Sequence changes in a minibinder designed against endoribonuclease YbeY

The target is endoribonuclease YbeY from a candidate division KSB1 bacterium.

Target sequence: MAGLLEKIWQAHGANAAEVEVQFVAEAMICSLHEQFLQDPSPTDIITFDLGVTPDHRRLALLCICPAVAARHARRFHTTLRREIHRLIVHGILHLLGYDDHDPGRRRRMRYRERAILKQLAV

Starting binder sequence: QLLAKPDGDYIVIIFNDDDDDESNRLILLFRFVREEGENTRVWEVTVTVGGRSRTRIVRVELDDDDNGIIAVVEEEDDDQ

In silico complex, binder last:
């Protein structure tokens, strides 16, 4: 995981960032979702790109809800482990400047996401 | 541990990855600033590590792929 993700950052010319993954309960992620976006519905991940912190590290925080991810894994006929890996890659792609605000950018992001996940499975 | 207050005006998240050593504690304080455009809410984040703090502007947007939300620090605060 870490070695492959480091290669992705190098290929895109971005500085390495410290990625913190925090697993949170569904009640917590719904509370965060409601507070940030006025939507109390469950979400599977919240990504924070915190930039350069006071101690001179580039930091990102990924808050992942395993309960929501598990439901998504069952719906899409995959494992919880694979779904969590997908969520982490998705968050990192946002940190690298990808977005999914329109169909073209969403297609590029999904293509890159799938390519990375294929490499991690090896 | 992550702690969030449900009081709408601010969110506090505390990451404590060691025992009780406060020098490594990460504290994120988000304060709501304004809505911007149709899908963006602007927050002010104060990041505190080891008693040192830095305040940045963060744009929080809905991830249209239904995978969550994105909070991104705005770089223009560093221009001033």
């Amino acid at each position: 995981m870490a070695g492959l993700l480091e290669k992705i950052w190098q290929a895109h010319g971005a500085n390495a960032a410290e990625v913190e993954v925090q697993f949170v309960a569904e009640a917590m992620i719904c509370s965060l979702h409601e507070q940030f976006l006025q939507d109390p519905s469950p979400t599977d991940i919240i990504t924070f790109d915190l930039g350069v912190t006071p101690d001179h590290r580039r930091l990102a925080l990924l808050c992942i809800c395993p309960a929501v991810a598990a439901r998504h894994a069952r719906r899409f006929h995959t494992t919880l482990r694979r779904e969590i890996h997908r969520l982490i890659v998705h968050g990192i792609l946002h940190l690298l400047g990808y977005d999914d605000h329109d169909p073209g950018r969403r297609r590029r992001m999904r293509y890159r996401e799938r390519a990375i996940l294929k490499q991690l499975a090896v | 541990q992550l702690l969030a207050k449900p009081d709408g005006d601010y969110i506090v998240i505390i990451f404590n990855d060691d025992d009780d050593d406060e020098s490594n504690r990460l504290i994120l304080l988000f304060r709501f600033v304004r809505e911007e455009g149709e899908n963006t809410r602007v927050w002010e984040v104060t990041v505190t590590v080891g008693g040192r703090s830095r305040t940045r502007i963060v744009r929080v947007e809905l991830d249209d792929d239904d995978n969550g939300i994105i909070a991104v620090v705005e770089e223009e605060d560093d221009d001033q």

All structures and binding outcomes here are computational predictions, and none comes from a laboratory measurement.

The first candidate, p.Tyr10Phe + p.Asp64Phe, alters binder residues that only graze the target, Tyr10 at Gln35 and Asp64 at Asp100 and His101. Predicted binding is severely impaired, and the starting design remains the incumbent. No reliable complex emerges, and such faint original contacts do not explain the loss.

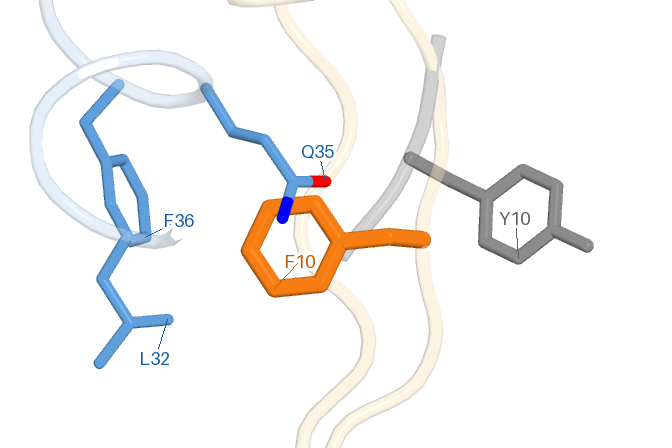
The p.Tyr10Phe change laid onto the earlier pose near target Leu32, Gln35 and Phe36, with the old side chain gray, the new one orange and target residues blue. Dashes in these pictures mark polar contacts in a single prediction; the text counts only contacts that most of the models share.

In p.Ile11Val + p.Phe30Arg, the original Ile11 rests on target Gln35 and Phe36, and Phe30 on target Phe36 and Phe48. The pair likely disfavors complex formation strongly and is dropped. The binder cannot be placed with confidence, plausibly because a charged arginine suits this aromatic patch poorly, although the shorter valine may contribute.

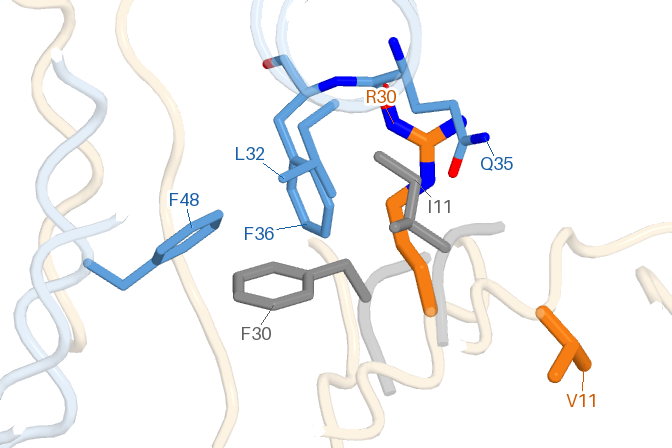
The p.Phe30Arg and p.Ile11Val changes with target Leu32, Gln35, Phe36 and Phe48.

Next, p.Ile11Asn + p.Asn67Phe + p.Ile70Asn replaces Ile11 again, along with Asn67, which skims target Thr43, Asp44, Arg86 and Leu87, and Ile70, which lies against target His94. Predicted affinity falls, and the incumbent stays. The pose is uncertain, but exchanging isoleucines for polar amides may sacrifice useful packing.

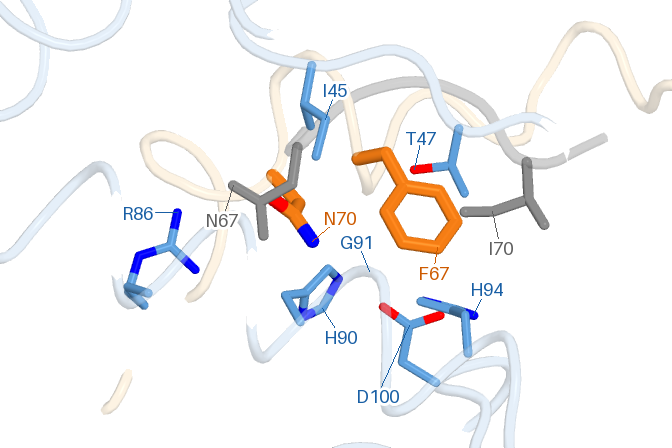
The p.Asn67Phe and p.Ile70Asn changes near target Ile45, Arg86, His90 and His94.

With p.Lys5His + p.Val47Glu, the changes fall on Lys5, whose backbone hydrogen-bonds to target Gln35, and Val47, which contacts target Thr53 and Pro54. This variant is thought to be less able to bind and is set aside. It yields no dependable pose; one possibility is that glutamate fits badly against a largely nonpolar contact.

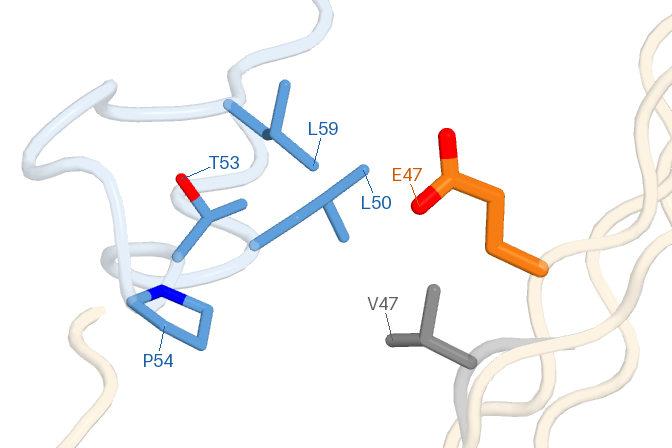
The p.Val47Glu change with target Leu50, Thr53, Pro54 and Leu59.

The candidate p.Val47Gln + p.Leu62Tyr revisits Val47 and replaces Leu62, which leans on target Leu37. Modelled binding is greatly impaired, so neither change is kept. Without a credible complex, a polar group at 47 and a bulky ring at 62 are both possible causes.

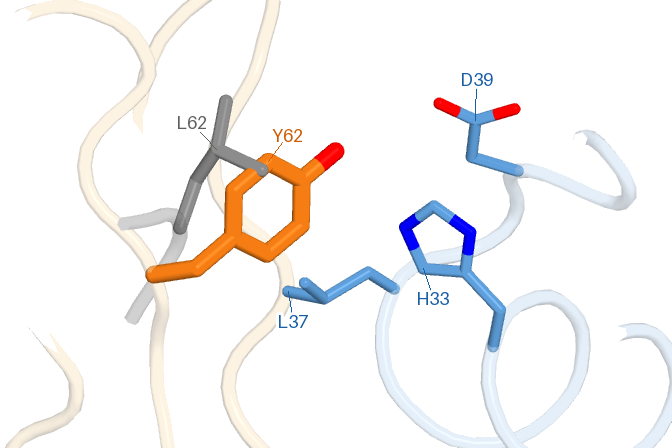
The p.Leu62Tyr change laid onto the earlier pose beside target His33, Leu37 and Asp39.

In p.Ile13Gln + p.Val73Ser, Ile13 starts out brushing target Leu32 and Phe48, while Val73 pairs its backbone with target Asp49 and touches Leu50. The combination likely disfavors complex formation by a wide margin and is discarded. No pose is trustworthy, perhaps because both changes bring polar groups to a hydrophobic surface.

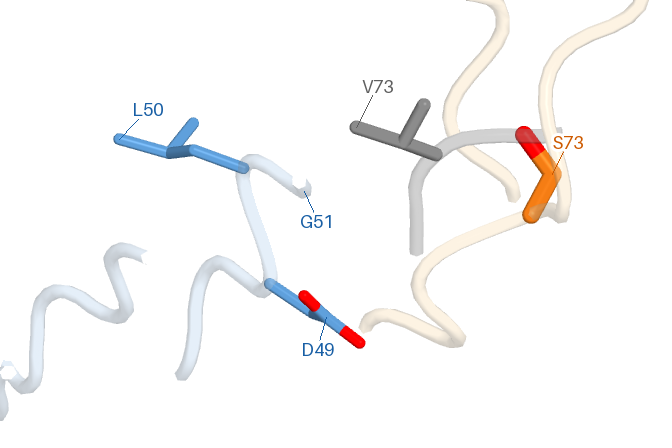
The p.Val73Ser change laid onto the earlier pose by target Asp49, Leu50 and Gly51.

Through p.Ile11Thr + p.Gly68Val, the binder is modified at Ile11, on target Gln35 and Phe36, and at Gly68, whose backbone hydrogen-bonds to target Thr43. Its predicted affinity rises, and this candidate becomes the incumbent. Thr11 keeps the Phe36 contact. Val68 packs against target Leu37 and Ile46 and pairs its backbone with Thr47, while binder Ile69 leaves Ile46 and binder Asp64 reaches target Asp100 and Arg106. Valine favors strands and offers a hydrophobic side chain that glycine lacks, so it may settle the strand pairing in a shifted register, though its effect is not isolated.

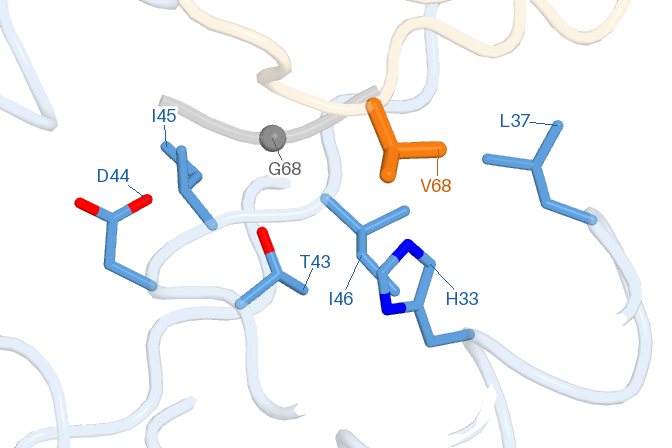
The p.Gly68Val change among target His33, Leu37, Thr43, Asp44, Ile45 and Ile46.

The pair p.Ile13Val + p.Gln80Ile alters Ile13, now resting on target Phe48, and Gln80, which has no stable partner on the target. The variant is thought to bind about as well as the incumbent, which is retained. Val13 merely grazes target Leu32, Ile80 stays uninvolved, and binder Asn67 loses a hydrogen bond to target His90. A new contact between binder Ala4 and target Leu32 may compensate.

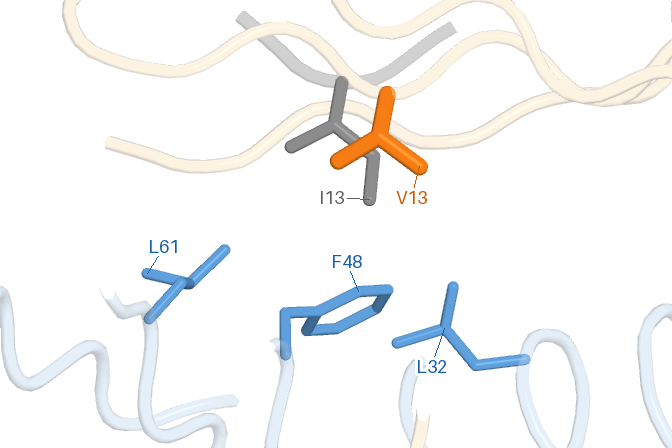
The p.Ile13Val change with target Leu32, Phe48 and Leu61.

In p.Gln1Tyr + p.Val49Ile + p.Asp65Asn, Gln1 is loosely near target Gln22, Val49 touches target Asp55, and Asp65 forms a salt bridge with target Arg110 while close to the like-charged Asp100. Predicted binding is impaired, and the changes are dropped. Tyr1 reaches target Met28 and Ile49 meets Thr53 and Pro54, but Asn65 forfeits the salt bridge. Binder Leu2, Ala4 and Ile13 also lose packing, and together these losses may outweigh the gains.

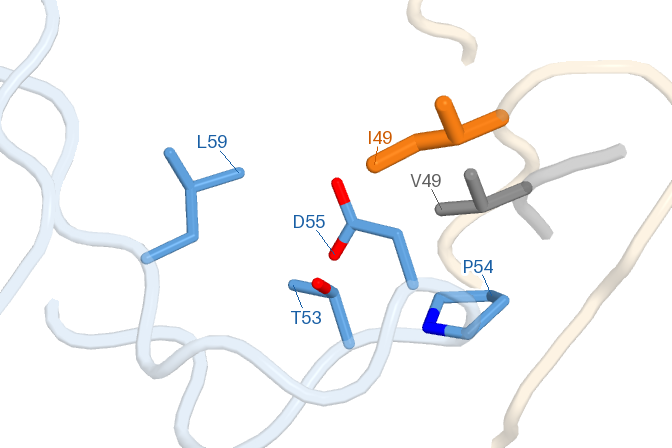
The p.Val49Ile change with target Thr53, Pro54, Asp55 and Leu59.

Next, p.Val47Pro + p.Asp63Glu replaces Val47, on target Thr53 and Pro54, and Asp63, which hydrogen-bonds to target His90 and His94 beside Asp100. This likely disfavors complex formation sharply, and the incumbent stands. The complex is not reliably modelled. Proline may disrupt the binder's strand, and the longer glutamate may misplace the carboxylate between the histidines.

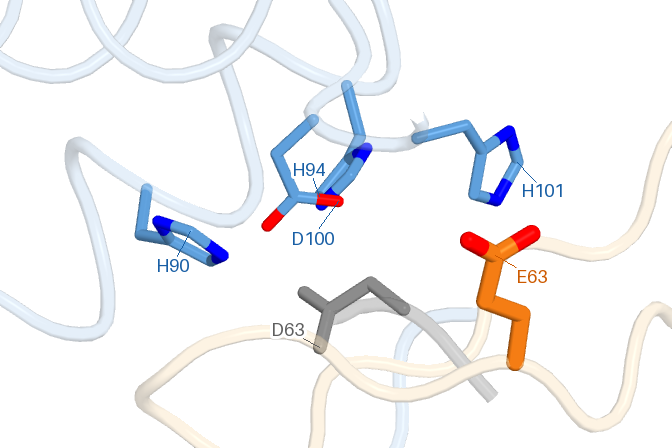
The p.Asp63Glu change laid onto the earlier pose near target His90, His94, Asp100 and His101.

With p.Asp17Arg + p.Leu62Lys, the binder is modified at Asp17, which makes no lasting target contact, and Leu62, on target Leu37. Computed affinity rises, and both changes are carried forward. Arg17 lies along target Glu18 and Glu20 and forms salt bridges with Glu18 and Asp55, despite the nearby Arg57. Lys62 preserves the Leu37 contact, hydrogen-bonds to target His33 and pairs with Asp39. Both probably complement acidic patches, with lysine's aliphatic stem standing in for leucine.

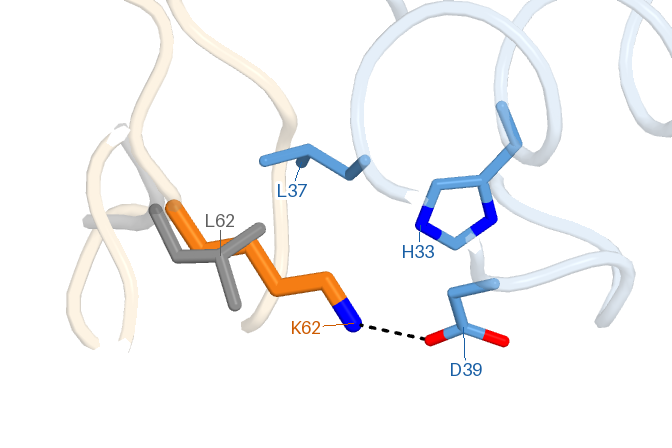
The p.Leu62Lys change with target His33, Leu37 and Asp39.

The candidate p.Pro6Lys + p.Val60Ala + p.Asn67Ser alters Pro6 on target Gln35, Val60 on target Phe36 and Leu37, and Asn67 on target Ile45. It is thought to be better able to bind and becomes the incumbent. Lys6 stays on Gln35, Ala60 keeps only Leu37, and Ser67 barely meets the target. Binder Ile13 gains target Leu32 and binder Val68 gains Thr43, while binder Gly8 and Tyr10 lose backbone hydrogen bonds to Gln35. Smaller side chains may let neighbors seat better, but the contacts give no clear explanation.

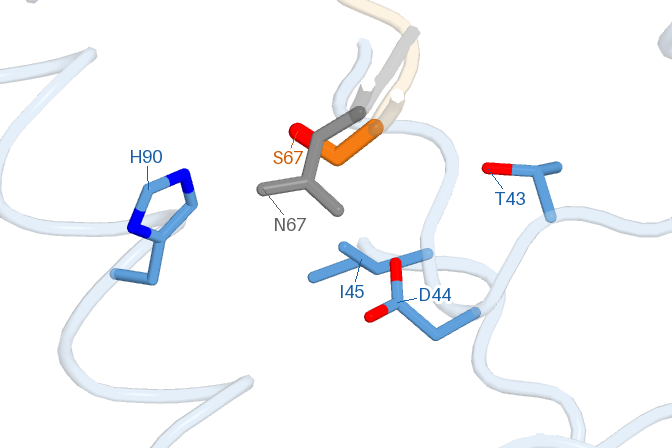
The p.Asn67Ser change with target Thr43, Asp44, Ile45 and His90.

In p.Phe30Asp + p.Ser67Arg + p.Ala71Lys, the changes affect Phe30 on target Phe36 and Phe48, the lightly engaged Ser67, and Ala71 on target Asp49. Predicted binding is impaired, and the candidate is rejected. Arg67 gains salt bridges with target Asp44 and Glu83 and a hydrogen bond to His90, and Lys71 remains on Asp49. Asp30, however, disengages, and binder Thr11 and Ile13 lose target Phe36. As with arginine at 30, a charge in place of the ring probably undermines the aromatic cluster.

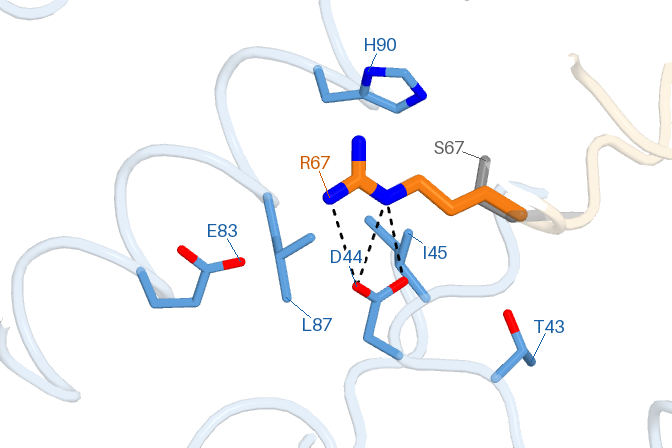
The p.Ser67Arg change near target Asp44, Ile45, Glu83 and His90.

The pair p.Ala4Leu + p.Asp64Tyr replaces Ala4, on target Met28, and Asp64, which has a backbone hydrogen bond to target Asp100 and a salt bridge with Arg106. It likely favors complex formation and is adopted. Leu4 spreads across target Met28, Ser31, Leu32 and Gln35. Tyr64 gives up the salt bridge but keeps the backbone bond and packs against Asp100 and Arg106. Broader coverage of the target helix may account for the gain, and an aromatic at 64 appears acceptable in this background, despite the first candidate.

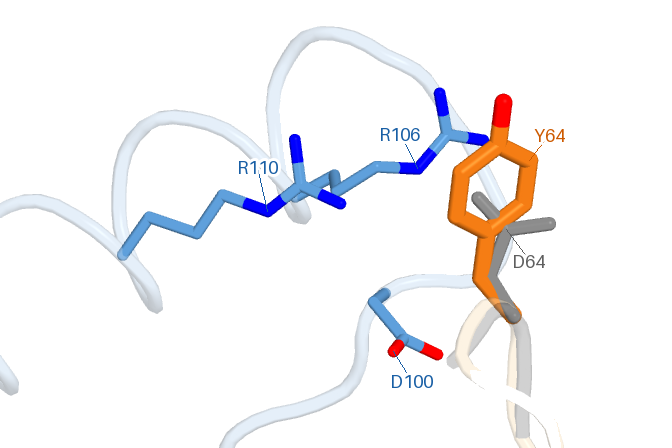
The p.Asp64Tyr change with target Asp100, Arg106 and Arg110.

Through p.Phe15Gln + p.Ala60Leu, the binder is modified at Phe15, on target Glu20 and Leu61, and Ala60, on target Leu37. Its predicted affinity falls steeply, and the incumbent stays. Gln15 contacts target Gln22 instead, Leu60 adds Phe36, and binder Leu2 and Lys6 lose their contacts with target Met28 and Gln35, respectively. Loss of the ring, crowding at 60, or both could be responsible.

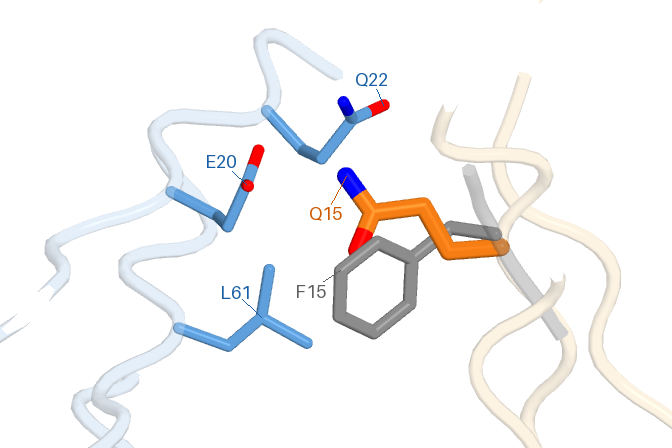
The p.Phe15Gln change with target Glu20, Gln22 and Leu61.

In p.Leu26Phe + p.Arg41Gln + p.Ser53Asn, Leu26 touches target Leu59, Ser53 skims target Pro54, and Arg41 lies on target Leu37 while hydrogen-bonding to Gln38 and the Phe36 backbone. The variant is thought to be about as able to bind, and the incumbent is kept. Phe26 adds target Thr53, Asn53 stays peripheral, and Gln41 retains Leu37 and the Gln38 bond. Positions 41 and 43 of the binder both lose their bonds to the Phe36 backbone, so gains and losses may cancel.

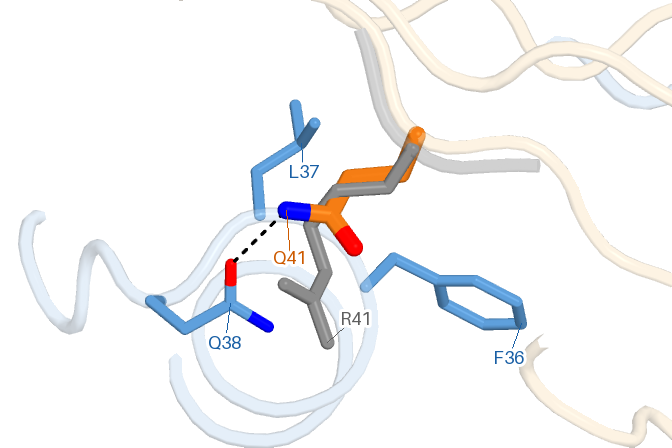
The p.Arg41Gln change with target Phe36, Leu37 and Gln38.

The best design overall carries p.Ala4Leu + p.Pro6Lys + p.Ile11Thr + p.Asp17Arg + p.Val60Ala + p.Leu62Lys + p.Asp64Tyr + p.Asn67Ser + p.Gly68Val. It is predicted to bind far better than the starting design, with a confidently modelled interface.

Final binder sequence: QLLLKKDGDYTVIIFNRDDDDESNRLILLFRFVREEGENTRVWEVTVTVGGRSRTRIVRAEKDYDDSVIIAVVEEEDDDQ

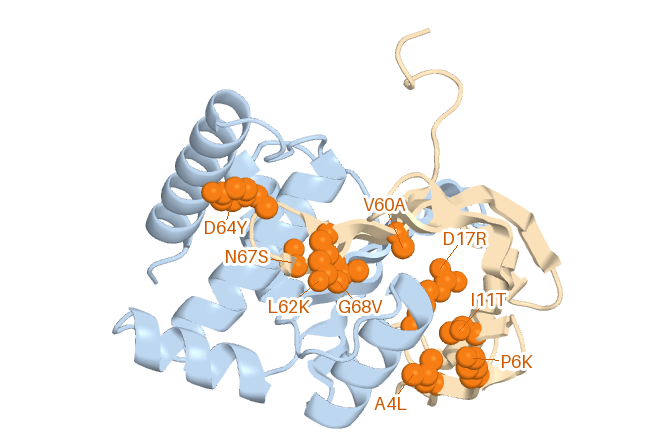
The whole final complex, with the target pale blue, the binder pale orange and side chains that differ from the start as orange spheres.

For this target, the predictions favor a binder strand paired with target Ile45, Thr47 and Asp49, carrying branched hydrophobic residues at binder positions 68, 70 and 72. They favor nonpolar cover for target Leu32, Phe36 and Phe48 from binder Leu4, Ile13, Phe30 and Trp43, with Thr11 alongside, and Phe15 against target Leu61. Around that core, they favor positive residues at binder 17 and 62 facing target Glu18, Asp55 and Asp39, aspartate at 63 for target His90 and His94, and aspartate at 65 for target Arg110. Tyrosine suits binder position 64, small residues suit 60 and 67, and 26 and 41 allow some variation. Since every change was tested in combination, the cautions are inferences: avoid charge at binder position 30, polar or proline replacements for Val47, and trading hydrophobic packing for peripheral salt bridges.